# Reading a nanobody interface on cytochrome b562

The starting design is a 122-residue nanobody that sits with all three CDR loops against a helical face of probable soluble cytochrome b562 2 from Yersinia pestis. None of these binders has been made or assayed, so structures and binding outcomes alike are predictions.

Target: ASVADDMETIAEHYGKVLKADSTAVIKQDLQAMRVAAVDAQKGIPTKLKSKVEDSPEMKDFRHGMDVLIGEIDGALALADQGKLDEAKQAAQDFKDTRNTYHKKYR

Starting nanobody: QVQLQESGGGLVQPGGSLRLSCAASGFTFSKTVMYWVRQAPGEGREWVSVIFDVGLKTYYADSVKGRFTIARDNVKNTLYLLMDSLKSDDTAVYYCAALEFDEYPAGLRTHWGQGTQVTVSS

Predicted complex (target, then binder):
């Protein structure tokens, strides 16, 4: 999928994470977000199509996806241990991270 | 192959302290969420603490807040649990855990160590 499609998938599932009422549901949505973030990391954002593969901008984009993946993984670990409220609290960081890098490289 | 090896358990008096270590190999430790779980005799597993790979964010079970500190050393690929003010209720086998995402099939898998015994008694 394109980076743009992956970012939309992330946003869709993020809304469901915030509304989840069980650890099973929140884990499903977190996993979908993670799959999309990993796929986005392999891609080239539209704004960066003219840049070389190892440019500072591409490195920054891939770093941003690493940060997002790590945040998702933390929420997954909490959800996997039955900690629904803590998982939702950890998910609050996704918003700033996703918005920062999506706006920057949309 | 993922390997997790706990150490540092032992017998300690109430009010005492211990530091548990978990040596990790076979995966990218610095990009992996790590946590501790414990299992008291005759009981199910109880989550103790988690440390994220990003921002070094930490969360603790209510039963250990203010007494236990989770930490990681990404150079040595080692996870720690610093336990202070130990009580008899802390007696358990302590397991180190690592969260892994499998690609084929896509899924979530937790890797566990063998455990280290902590015994708090007078």
């Amino acid at each position: 999928a394109s980076v743009a499609d992956d970012m939309e998938t992330i946003a869709e599932h993020y809304g469901k994470v915030l509304k989840a009422d069980s650890t099973a549901v929140i884990k499903q949505d977190l996993q979908a977000m993670r799959v999309a973030a990993v796929d986005a990391q392999k891609g080239i954002p539209t704004k960066l199509k003219s840049k070389v593969e190892d440019s500072p901008e591409m490195k920054d984009f891939r770093h941003g996806m690493d940060v997002l993946i790590g945040e998702i993984d933390g929420a997954l670990a909490l959800a996997d241990q039955g900690k629904l409220d803590e998982a939702k609290q950890a998910a609050q960081d996704f918003k700033d991270t996703r918005n920062t890098y999506h706006k920057k490289y949309r | 192959q993922v390997q997790l090896q706990e150490s540092g358990g032992g017998l300690v008096q109430p009010g005492g302290s211990l530091r548990l270590s978990c040596a990790a190999s076979g995966f990218t430790f610095s990009k992996t969420v790590m946590y501790w779980v414990r299992q008291a005799p005759g009981e199910g597993r109880e989550w103790v603490s988690v440390i994220f790979d990003v921002g070094l964010k930490t969360y603790y079970a209510d039963s250990v807040k203010g007494r236990f500190t989770i930490a990681r050393d990404n150079v040595k690929n080692t996870l720690y649990l610093l336990m202070d003010s130990l009580k008899s209720d802390d007696t358990a086998v302590y397991y180190c855990a690592a969260l892994e995402f499998d690609e084929y099939p896509a899924g979530l898998r937790t890797h566990w160590g063998q455990g280290t015994q902590v015994t708090v008694s007078s």

The binder's Val33, Tyr35, Trp47, Val50 and Leu99 cover the target helix around Asp73 to Gln81. CDR2 reaches across to target Ala90 and Asp93, while CDR3 reaches Arg34. All mutations are in the binder, and each variant is built from and compared with the best design so far, called the reference.

## CDR3 and the helix around target Arg34

The binder with p.Phe101Val and p.Leu108Tyr is predicted to underperform the reference. Val101 still touches target Arg34, as the phenylalanine does. Tyr108 keeps target Asp80 but gives up Leu76, reaching Gln31 and hydrogen bonding to Lys27. Trading a hydrophobic partner for polar ones may be costly, though CDR2 contacts also shift and neither mutation is isolated.

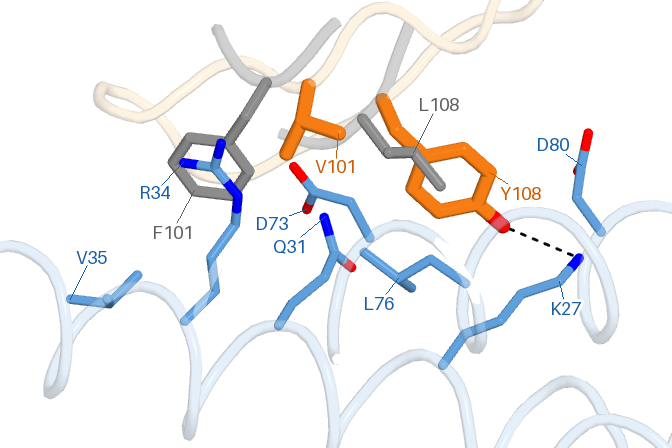
Mutations p.Leu108Tyr and p.Phe101Val near target Lys27, Arg34 and Leu76, with old side chains gray, new ones orange and target residues blue. Throughout, dashed lines are the polar contacts of just the one model drawn; only those that persist from model to model count as bonds in the text.

Consider p.Phe101Val with p.Glu103Asp, a pair that tends to improve predicted binding. Val101 now touches target Leu76 as well as Arg34. Where Glu103 has no stable partner, the shorter Asp103 forms a salt bridge with target Arg34 and rests against Val38. That bridge is a plausible source of the gain, although the valine may contribute. Both mutations enter the reference.

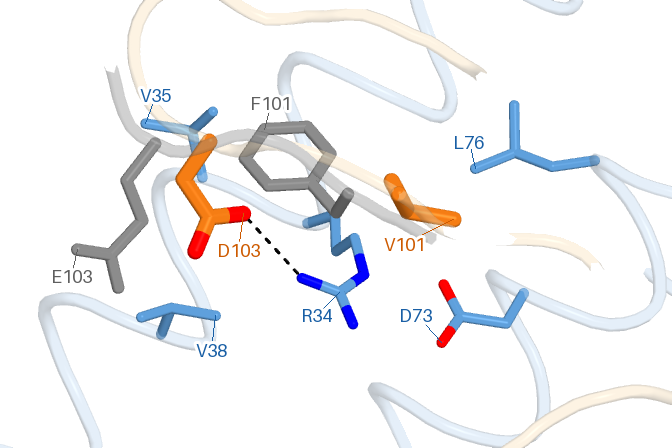
Mutations p.Phe101Val and p.Glu103Asp beside target Arg34, Val38 and Leu76.

## The central helix and its flanks

What p.Tyr35Asn with p.Lys57Asn does to modelled binding is reduce it sharply. Tyr35 lies against target Ala77 and hydrogen bonds to Gln81, whereas the short Asn35 only grazes Ala77. At binder position 57, a salt bridge to target Asp93 becomes a hydrogen bond. Lost reach and lost charge could both matter.

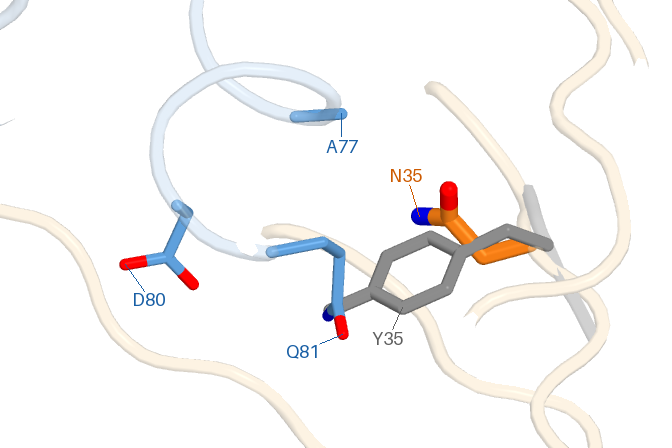
Mutation p.Tyr35Asn with target Ala77, Asp80 and Gln81.

Scored against the reference, the variant with p.Phe52His and p.Asp53Ser is predicted to bind worse. His52 touches target Glu71 in place of the phenylalanine's Gly74, Leu78 and Ala90. Ser53, which skims target Gly70, removes a negative charge close to target Asp73. That ought to ease repulsion, but any benefit seems outweighed as CDR2 rearranges.

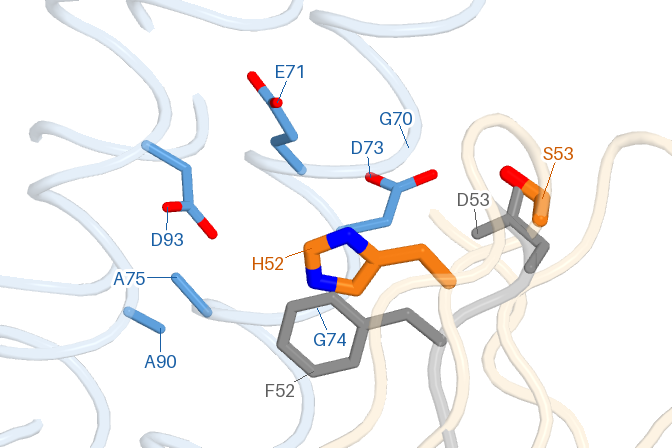
Mutations p.Phe52His and p.Asp53Ser near target Gly70, Glu71, Asp73 and Gly74.

The binder with p.Leu99Met and p.Val101Lys is expected to fall far short of the reference. Met99 keeps target Ala77 but shifts from Leu76 to Asp73. Lys101 also leaves target Leu76 and puts a positive charge beside Arg34. Uncovered hydrophobic surface and repulsion are likely costs, and binder Tyr35 loses its hydrogen bond too.

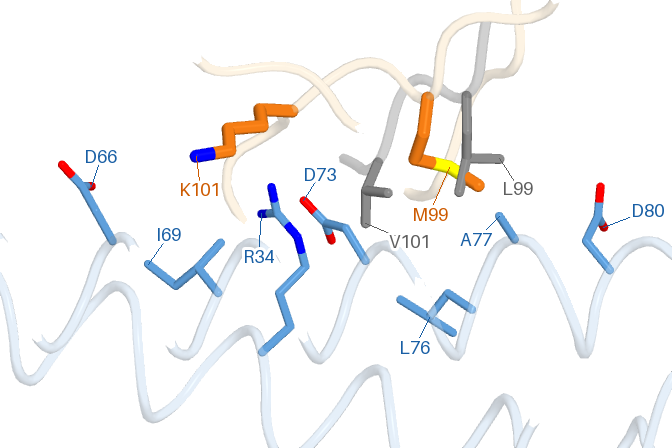
Mutations p.Leu99Met and p.Val101Lys among target Arg34, Asp73, Leu76 and Ala77.

Consider p.Tyr59Asp with p.Asp103Tyr, which greatly worsens computed binding. In the reference, Tyr59 covers target Leu78 and Ala90 and hydrogen bonds to the latter's backbone, while Asp103 pairs with target Arg34. The variant has no reliable binding pose, so damage to both flanks is an inference from the old contacts.

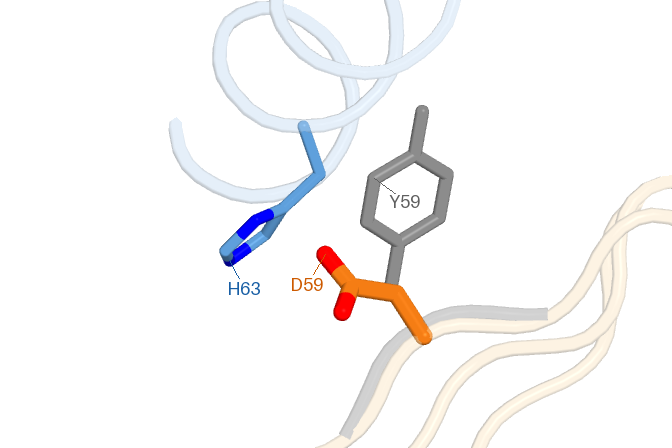
Mutation p.Tyr59Asp near target His63, with the old binder overlaid on the new pose.

What p.Val33Lys with p.Asp103Trp does to predicted binding is cut it severely. Val33 sits against target Asp73 and Gly74, where a long lysine may not fit, and tryptophan cannot replace the salt bridge of Asp103. The new placement is too uncertain to read contacts from.

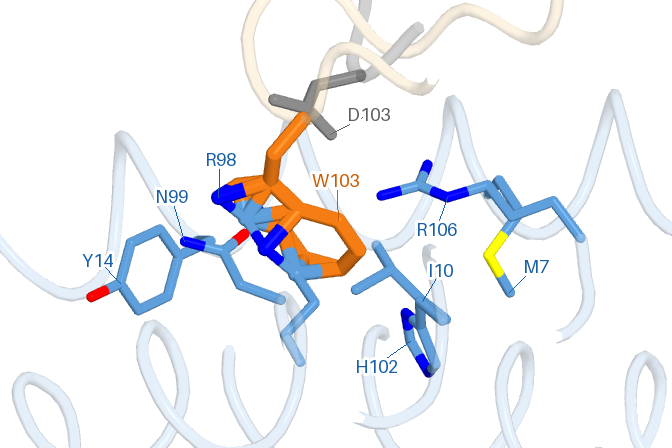
Mutation p.Asp103Trp near target Tyr14, Arg98 and His102, with the old binder overlaid on the new pose.

Set against the reference, p.Phe52Thr is judged about equivalent in predicted binding. Thr52 touches target Gly70 instead of Gly74, Leu78 and Ala90, while binder Lys57 gains a salt bridge to target Glu71 that may compensate. The ring therefore looks dispensable, and its lost contacts alone probably do not explain the earlier histidine and serine result. The reference keeps Phe52.

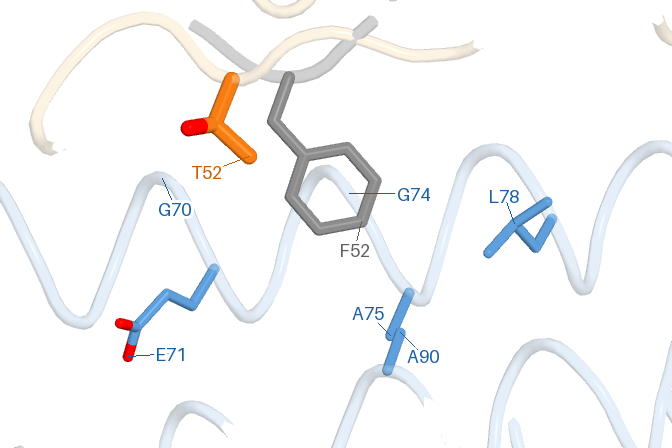
Mutation p.Phe52Thr with target Gly70, Gly74, Leu78 and Ala90.

The binder with p.Val33Arg and p.Ala106Val trails the reference by a wide margin in modelled binding. Again no dependable pose emerges. Ala106 only brushes target Gln31, whereas Val33 lies directly on the central helix. Crowding at binder position 33 would fit both the lysine and arginine results, despite the acidic target Asp73 nearby, but each comes with a second mutation.

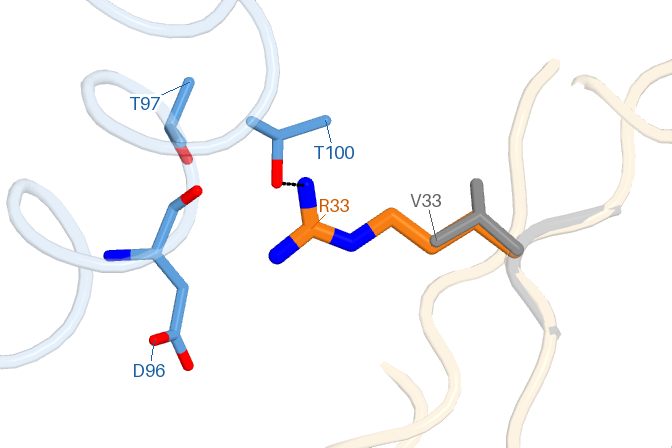
Mutation p.Val33Arg near target Asp96, Thr97 and Thr100, with the old binder overlaid on the new pose.

Consider p.Tyr35Gln with p.Val101Tyr, which tends to weaken predicted binding. Gln35 preserves the hydrogen bond to target Gln81 but lacks the ring's packing against Ala77 and Gln81. Tyr101 stays on target Arg34 and exchanges Leu76 for Gln31. Binder Asp103 also loses its salt bridge, perhaps disturbed by the larger side chain nearby.

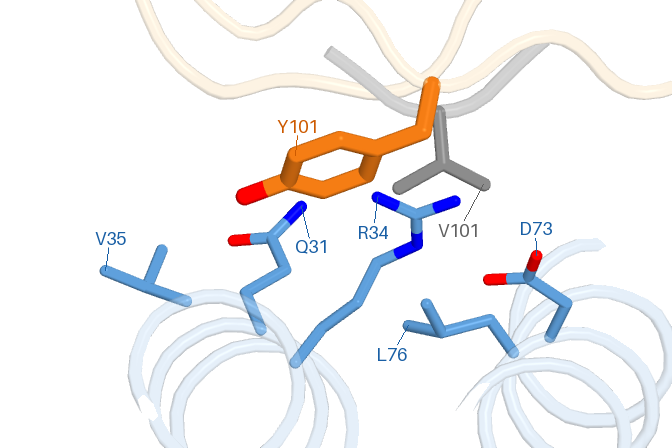
Mutation p.Val101Tyr beside target Gln31, Arg34 and Leu76.

## The edges of CDR2 and CDR3

What p.Thr110Ala does to computed binding is reduce it. Threonine and alanine both make only glancing contact with target Asp80, so the contacts do not explain the drop. Thr110 does hydrogen bond to that aspartate in the starting model, hinting at a role for its hydroxyl.

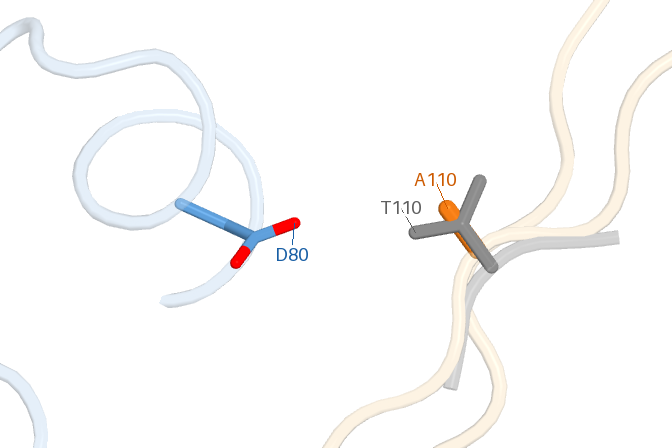
Mutation p.Thr110Ala next to target Asp80.

Compared with the reference, the variant with p.Gly55Ser and p.Ala106Gly is predicted to bind better. Gly55 has no consistent partner, but Ser55 hydrogen bonds to target Glu71, which also gains a salt bridge from binder Lys57 and contact with binder Phe52. Gly106, like the alanine, hardly reaches target Gln31. The Glu71 network is the more visible explanation, though the two effects are not separated. Both mutations carry forward.

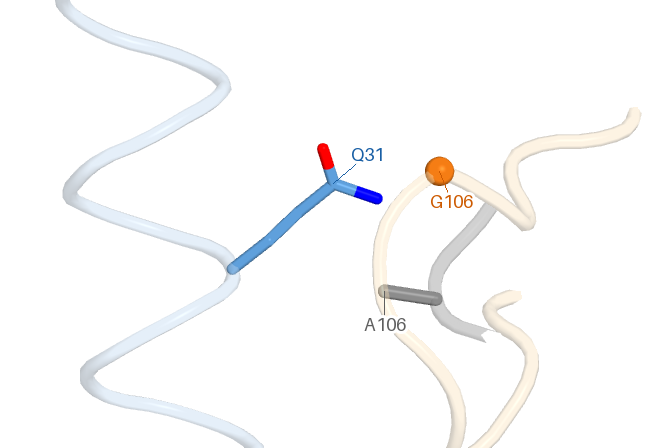
Mutation p.Ala106Gly next to target Gln31.

The binder with p.Pro105Thr is predicted to outbind the reference slightly. Thr105 has less contact with target Val35 than the proline does, but the backbone of binder Gly106 now hydrogen bonds to target Gln31, and binder Tyr59 picks up target Leu78. Removing proline's constraint may let the loop settle. This becomes the reference.

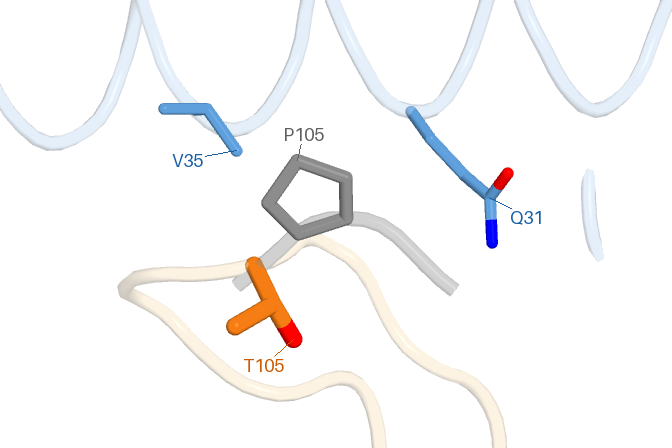
Mutation p.Pro105Thr with target Gln31 and Val35.

Consider p.Val54Arg with p.Thr105Glu, which tends to worsen modelled binding a little. Arg54 leaves target Val67 for a salt bridge with Asp66, but binder Lys31 loses its own bridge to that residue, so the arginine seems merely to replace an existing pairing. Glu105, like the threonine, only skims target Val35.

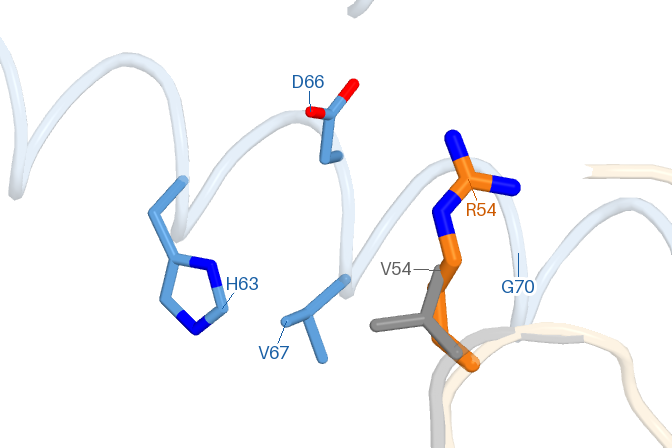
Mutation p.Val54Arg near target His63, Asp66 and Val67.

What p.Phe52Tyr does to predicted binding is essentially nothing. Either ring rests on target Glu71 and Gly74. Changes elsewhere may cancel: binder Lys57 gains a salt bridge to target Asp93, while binder Lys31 and Ser55 lose their polar links. The reference stays as it is.

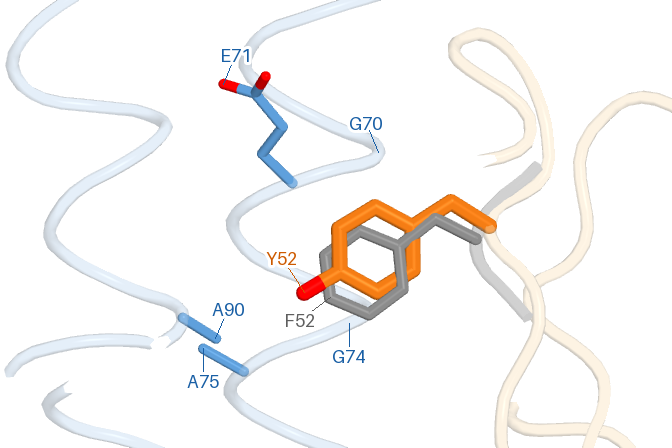
Mutation p.Phe52Tyr beside target Glu71 and Gly74.

## The whole interface

The best design carries p.Gly55Ser, p.Phe101Val, p.Glu103Asp, p.Pro105Thr and p.Ala106Gly. Its interface is confidently modelled, and it is predicted to bind far better than the start.

Final nanobody: QVQLQESGGGLVQPGGSLRLSCAASGFTFSKTVMYWVRQAPGEGREWVSVIFDVSLKTYYADSVKGRFTIARDNVKNTLYLLMDSLKSDDTAVYYCAALEVDDYTGGLRTHWGQGTQVTVSS

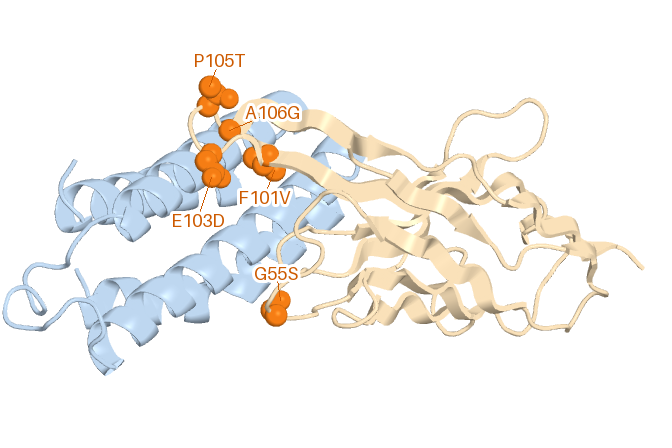
The final complex, with the target pale blue, the binder pale orange and side chains that differ from the start as orange spheres.

The predictions favor hydrophobic cover over target Leu76, Ala77 and Leu78. The binder supplies it with aliphatic Val50, Leu99, Val101 and Leu108 and aromatic Tyr35, Trp47 and Tyr59, alongside a compact Val33 over target Gly74.

Around that core, they favor matched polar partners: binder Asp103 for target Arg34, Ser55 and Lys57 for target Glu71, and Lys31 for target Asp66. Threonine is preferred to alanine at binder position 110, and slightly to proline at 105, while position 52 accepts phenylalanine, tyrosine or threonine.

On evidence from paired mutations, the predictions argue against long basic residues at binder position 33, smaller polar replacements for Tyr35 or Tyr59, aromatics at 103, and changes that pull CDR3 off target Leu76.